# Designing a minibinder against SepF

The target is the cell division inhibitor SepF from Lentzea flaviverrucosa, possibly just one domain of it: MRLDDTAKFQPTAYRDLRSLGETYRDGQPVLLDLTDTSDADAKRFVDVSAGLVFHARGSMDKVSSRVFILTPPLKNPKQRDLG

The starting binder has 91 residues: SKEEIKKAKKAIKEVVKLLKKKGESKEEIKKKVKKLAKKNKISKKAKLSVLDSVDVFFELDEEKQKLFLKGLKDLVEDSGDPDLLEFFLNN

A model of the two together, with the target as the first chain:
Amino acid sequence: MRLDDTAKFQPTAYRDLRSLGETYRDGQPVLLDLTDTSDADAKRFVDVSAGLVFHARGSMDKVSSRVFILTPPLKNPKQRDLG
Amino acid sequence: SKEEIKKAKKAIKEVVKLLKKKGESKEEIKKKVKKLAKKNKISKKAKLSVLDSVDVFFELDEEKQKLFLKGLKDLVEDSGDPDLLEFFLNN
């Protein structure tokens, strides 16, 4: 798997988080970039993103003050399939 | 499907309240989730996703539990994006 396939998202509304979630669930790491986001929206986007990530049992790491990396559970993808 | 999302939203709000109390066991909360799912006639898929959210909550440490509940609350209390909530429920 190539980490260069990390998808950058700069959400401006809640609906943008669906595309982030779809990309994340497909197994791509996501860079959540909130540098141009208001404080109120950034907090909400972080909260919802953490919900999606924890529900999938992945991880969320802060890269800088307003930038996060969302890592899928990187175990063998076949391990996550129907068995 | 939009009506199902509205029903699931109501159920998730109740689950968040139950999890915030921390006084009930996981089994008691899951039993209440099943009751809410039947009462509100939410889909089997949505019911299973909400039940899984309860399991996830109890797998998290305390700080992540707080963040997880904030995420669930924001999914259902904000102006509401039913497509995002549907995505969350279709795990």

The site is mostly helical. Target V48, A50, G51, L52, F54 and H55 offer a largely nonpolar surface, flanked by R44, D47 and the loop residue R57. Another stretch presents Y14, L17, R18, G21, E22 and R25. The binder engages the site with helices 3, 4 and 5 and nearby loops.

All structures and binding effects here are computed, not measured, and may be mistaken. Each variant is compared with its parent, the best design so far. Mutations always refer to the binder.

## Variant 1

Were the binder to carry E28->T, S49->V and V56->I, how would it fare?

Prediction: Likely on par with the parent, which stays. Position 28 makes no steady contact either way. Binder V49 gains a backbone hydrogen bond to target H55, while I56 trades target F54 for R57. These changes may be minor or may cancel.

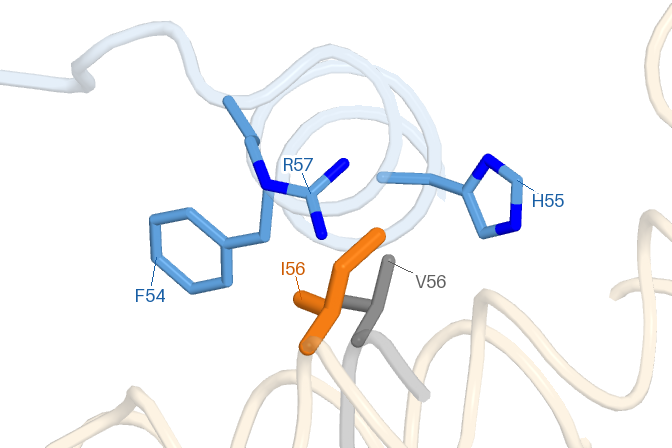
V56->I near target F54, H55 and R57, with the old side chain gray, the new one orange and target residues blue. Throughout, dashed lines are the polar contacts of just the one model drawn; the text counts only contacts that most of the models share.

## Variant 2

How would binding shift with S49->T, E59->L and L60->F?

Prediction: It would probably weaken greatly, and no reliable bound structure emerges. In the parent, binder E59 forms a salt bridge with target R57 and L60 rests against target F54. Leucine cannot make that bridge and phenylalanine may crowd its neighbor, but the cause is uncertain.

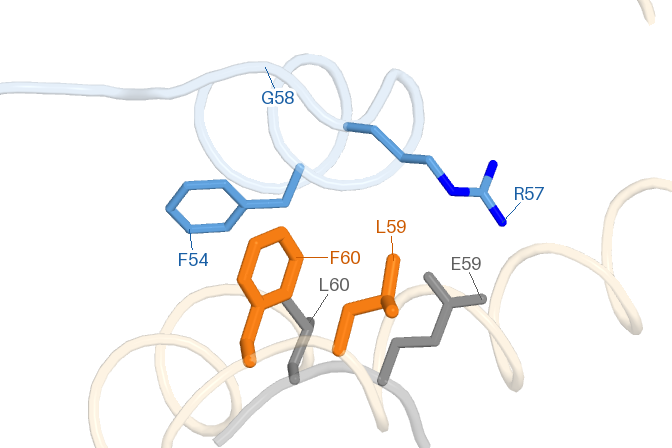
L60->F and E59->L near target F54, R57 and G58.

## Variant 3

Is the I42->V, D74->W variant affinity-enhancing, affinity-reducing or neutral?

Prediction: Strongly affinity-reducing, with no dependable placement on the target. Binder I42 has no steady contact in the parent, and D74 sits unfavorably near the like-charged target D47. These contacts do not explain the loss.

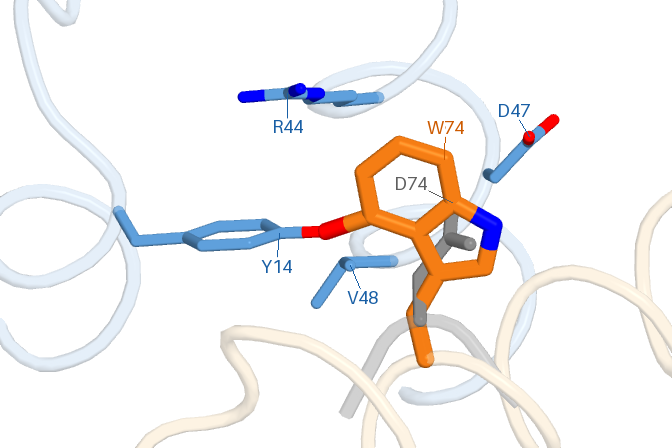
D74->W near target Y14, R44, D47 and V48.

## Variant 4

Do K70->N, D74->W and F87->L raise, lower or preserve binding?

Prediction: They raise it, and this variant becomes the parent. Binder W74 replaces a repulsive charge with packing on target R44, D47 and V48, plus hydrogen bonds to D47 and, through its backbone, Y14. N70 still touches target D47. The smaller L87 keeps target G21 and E22 but releases R18 and L52.

Tryptophan plausibly helps, though variant 3 shows that its company matters.

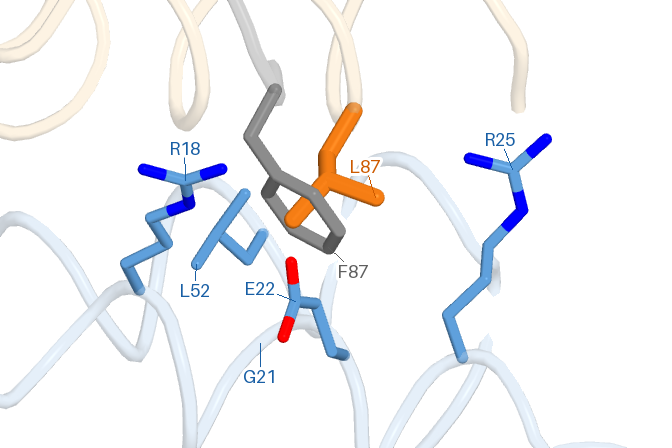
F87->L near target R18, G21, E22, R25 and L52.

## Variant 5

How would a binder carrying V56->F, D83->Q and N91->Y fare?

Prediction: Likely far worse than the parent, with no credible binding arrangement. Neutral glutamine cannot keep binder D83's salt bridge to target R18. The new rings replace smaller residues that both contact target H55, so crowding is possible.

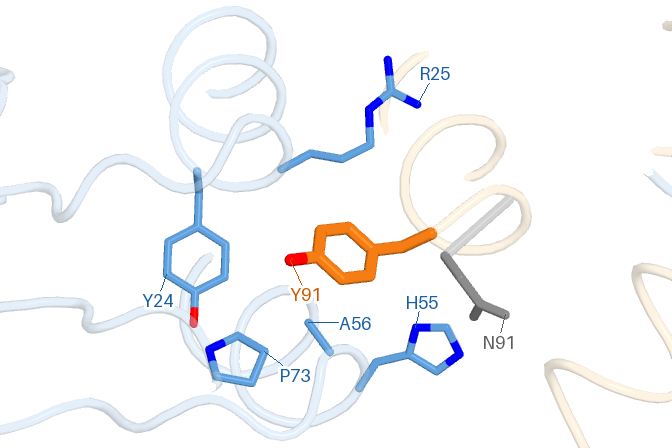
N91->Y near target Y24, R25, H55 and A56.

## Variant 6

How would binding respond to D52->E, L84->H and N91->H?

Prediction: It would likely weaken. Binder E52 keeps the salt bridge to target R57. H84 hydrogen-bonds to the backbone of target Y14 and R18 but leaves L52, and H91 loses asparagine's hydrogen bond to target H55. The new bonds may not repay putting a polar ring in leucine's nonpolar seat.

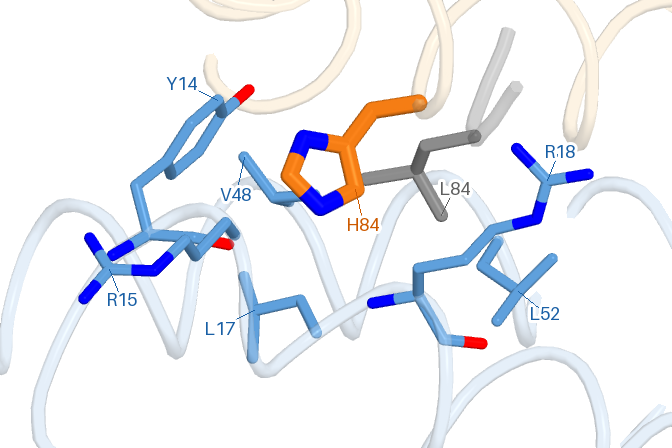
L84->H near target Y14, R15, L17, R18 and L52.

## Variant 7

Is the G71->H, N91->Q variant enhancing, reducing or neutral for affinity?

Prediction: Strongly affinity-reducing. Binder Q91 preserves the hydrogen bond to target H55, and H71 presses on target G51 where glycine only grazed D47 and V48. The backbone bonds from binder S49 to target H55 and from W74 to target Y14 disappear, suggesting that added bulk disturbs a close fit.

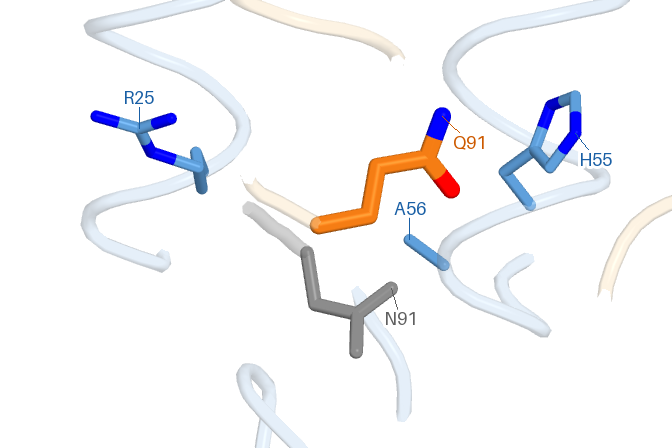
N91->Q near target R25, H55 and A56.

## Variant 8

Do D52->K and L67->M raise, lower or preserve binding?

Prediction: They raise it greatly, giving a new parent. Binder K52 gives up the salt bridge and puts a positive charge near target R57, but lies against H55 and hydrogen-bonds to its backbone. Flexible M67 settles on target A50 instead of F54. Improved fit may outweigh the repulsion, though neither mutation is tested alone.

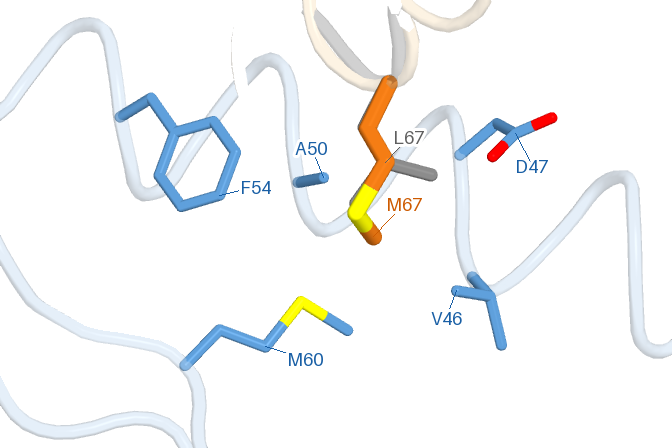
L67->M near target D47, A50 and F54.

## Variant 9

Were the binder to carry L60->H, S79->T and D81->F, how would it compare?

Prediction: Likely far worse. Binder H60 still meets target F54, but T79 loses serine's hydrogen bond to target R44, and F81 loses aspartate's salt bridge to target R18. This loop appears to need polar partners for those arginines.

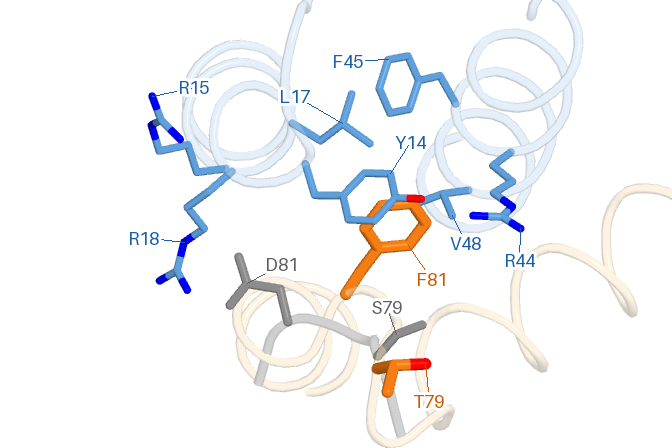
D81->F and S79->T near target Y14, R18 and R44.

## Variant 10

How would binding shift with S49->T and L84->Y?

Prediction: It would probably weaken. Binder T49 keeps the backbone hydrogen bond to target H55 but loses the side-chain one. Y84 reaches target R18 and V48 while leaving Y14. Either the lost bond or the bulkier ring could be responsible.

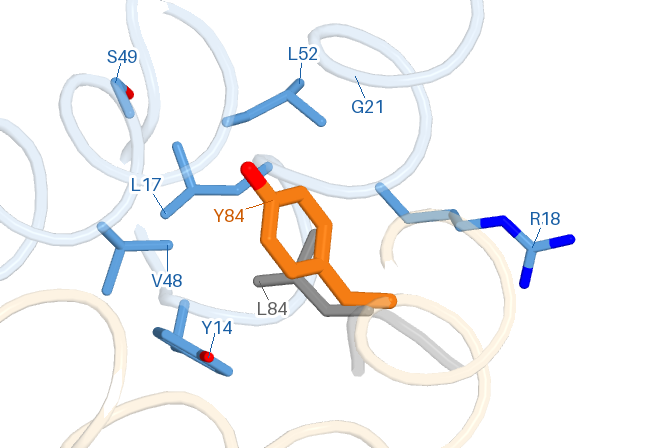
L84->Y near target Y14, L17, R18, V48 and L52.

## Variant 11

Is the E27->K, F68->Y, D83->E variant affinity-enhancing, affinity-reducing or neutral?

Prediction: Affinity-enhancing, so it becomes the parent. Binder Y68 retains the ring's packing on target G51, F54 and H55 and adds a hydrogen bond to H55. That plausibly drives the gain, even as binder S49 and S53 lose bonds to the same histidine. E83 touches target R18 without the former salt bridge, and position 27 stays out of contact.

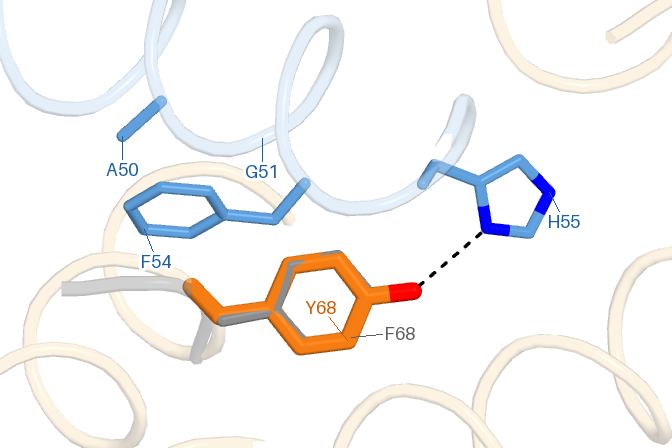
F68->Y near target G51, F54 and H55.

## Variant 12

Do Y68->M, L75->A and F88->L raise, lower or preserve binding?

Prediction: They lower it sharply. Binder M68 only brushes target F54, giving up tyrosine's packing and hydrogen bond. A75 loses leucine's light contacts, and L88 moves its packing from target H55 to L52. Shrinking these side chains probably leaves the central surface poorly covered.

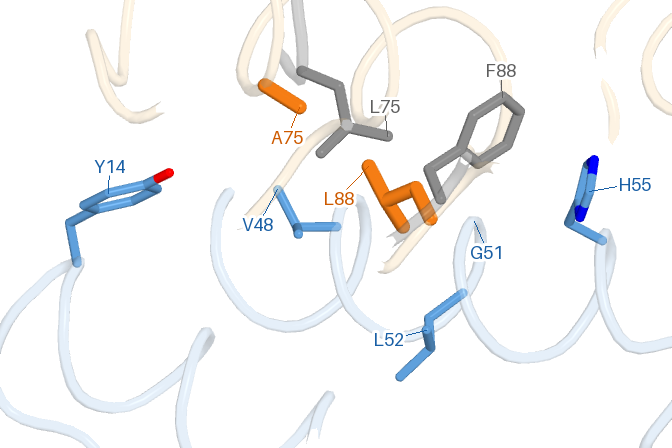
F88->L and L75->A near target V48, L52 and H55.

## Variant 13

How would a binder carrying K52->Y, M67->Y and Y68->H fare?

Prediction: Likely far worse. Binder Y52 hydrogen-bonds to target R57 in place of the H55 backbone, and Y67 spreads over target D47, A50 and F54. H68 still bonds to target H55 but leaves G51 and F54. The whole binder shifts, suggesting that these rings do not fit the parent's orientation.

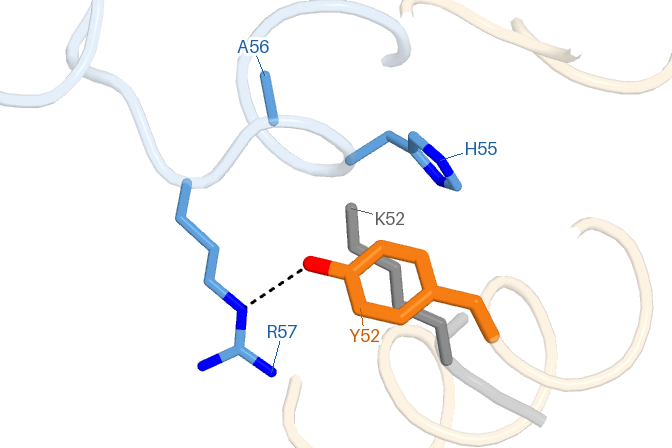
K52->Y near target H55, A56 and R57.

## Variant 14

How would binding respond to S49->A, N70->G and L87->F?

Prediction: It would likely weaken greatly. Binder A49 lacks the hydroxyl that bonded to target H55, and G70 nearly loses target D47. Glycine may also destabilize helix 4. F87, though larger than leucine, keeps target G21 but loses E22 and R25.

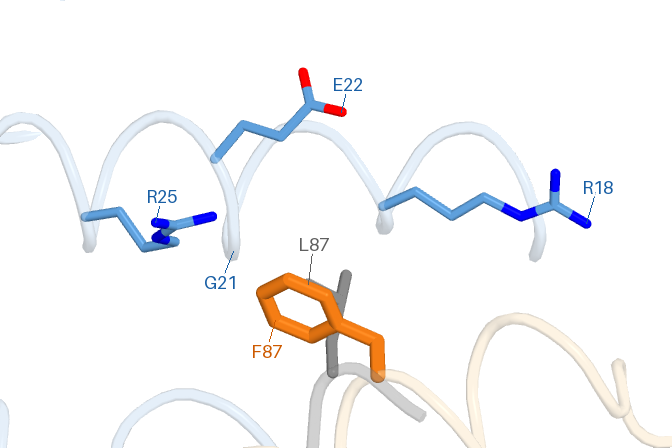
L87->F near target G21, E22 and R25.

## Variant 15

Is the D81->E, L87->S, F88->W variant enhancing, reducing or neutral for affinity?

Prediction: Strongly affinity-reducing. The longer binder E81 pairs with target R15 instead of R18, and small, polar S87 loses steady contact. W88 adds packing on target L52 and a hydrogen bond to the G51 backbone, apparently too little to compensate.

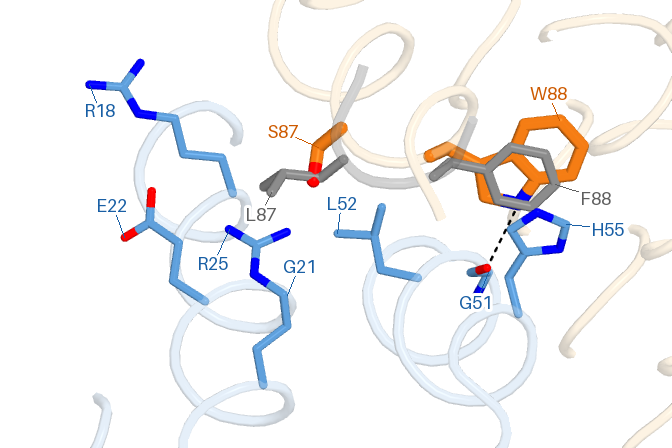
F88->W and L87->S near target G21, R25, G51, L52 and H55.

## Variant 16

Do Y68->L and L87->T raise, lower or preserve binding?

Prediction: They lower it sharply. Binder L68 keeps target G51 but loses F54 and H55, while the shorter T87 loses target E22. As in variants 12 and 13, position 68 no longer sits firmly against target F54, a plausible shared weakness.

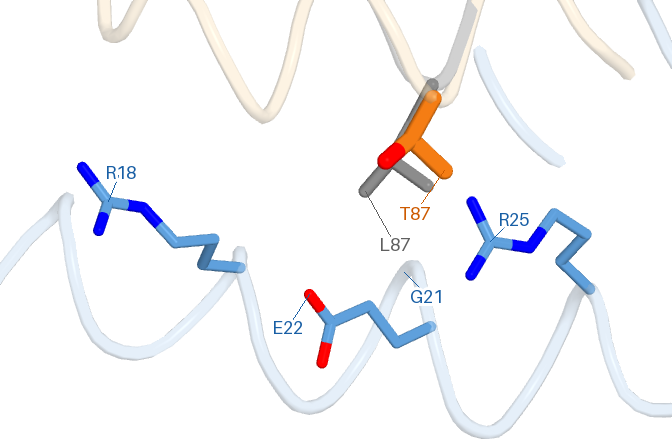
L87->T near target G21, E22 and R25.

## Variant 17

Were the binder to carry D81->Y, L84->F and L87->F, how would it compare?

Prediction: Likely far worse. Binder Y81 touches target R18 but cannot form the salt bridge. F84 leaves target Y14 and R18, and F87 moves from G21 and E22 toward Y24, L52 and A56. The rings seem to rearrange helix 5's fit, and binder E83 ends up near the like-charged target E22.

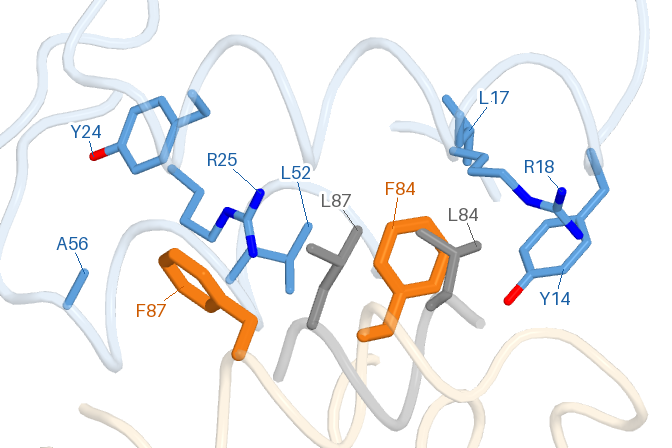
L84->F and L87->F near target L17, Y24, R25, L52 and A56.

## Variant 18

How would binding shift with K52->N and L75->I?

Prediction: It would probably weaken. Binder N52 keeps lysine's contacts with target H55 and swaps repulsion for a hydrogen bond to R57. I75 gains packing on target V48 and L52. Apart from binder E83 approaching target E22, the changes look favorable, so contacts offer little explanation.

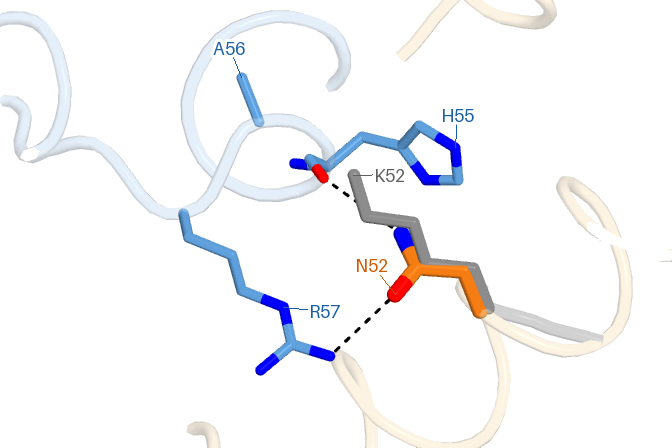
K52->N near target H55, A56 and R57.

## The resulting design

Variant 11 is the best overall, with a confidently modelled interface and predicted binding far better than the start. It carries E27->K, D52->K, L67->M, F68->Y, K70->N, D74->W, D83->E and F87->L.

Its sequence is: SKEEIKKAKKAIKEVVKLLKKKGESKKEIKKKVKKLAKKNKISKKAKLSVLKSVDVFFELDEEKQKMYLNGLKWLVEDSGDPELLELFLNN

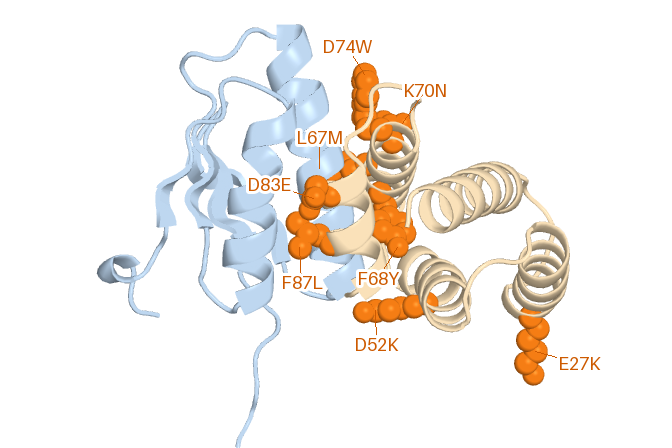
The final complex, with the target pale blue, the binder pale orange and side chains that differ from the start as orange spheres.

## What this target wants

Because mutations come in groups, single-position preferences are inferences. Around target G51, F54 and H55, the predictions favor a six-membered aromatic ring at binder position 68, preferably tyrosine. Binder V56, L60 and F88 supply surrounding nonpolar packing, S49 and K52 hydrogen-bond to target H55, and E59 pairs with R57. Flexible M67 covers target A50.

Near target R44, D47 and V48, the predictions favor tryptophan over aspartate at binder position 74, alongside N70. The backbone bond from W74 to target Y14 vanishes in several of the poorest variants. Along target Y14 to R25, they favor a short acid at binder position 81 for R18, and leucines at 84 and 87.

The predictions disfavor losing the packing of binder position 68 on target F54, placing rings at 81, 84 or 87, shrinking 87 to a polar residue, and enlarging G71 or N91. Extra contacts appear to be of little use when they displace these well-fitted ones.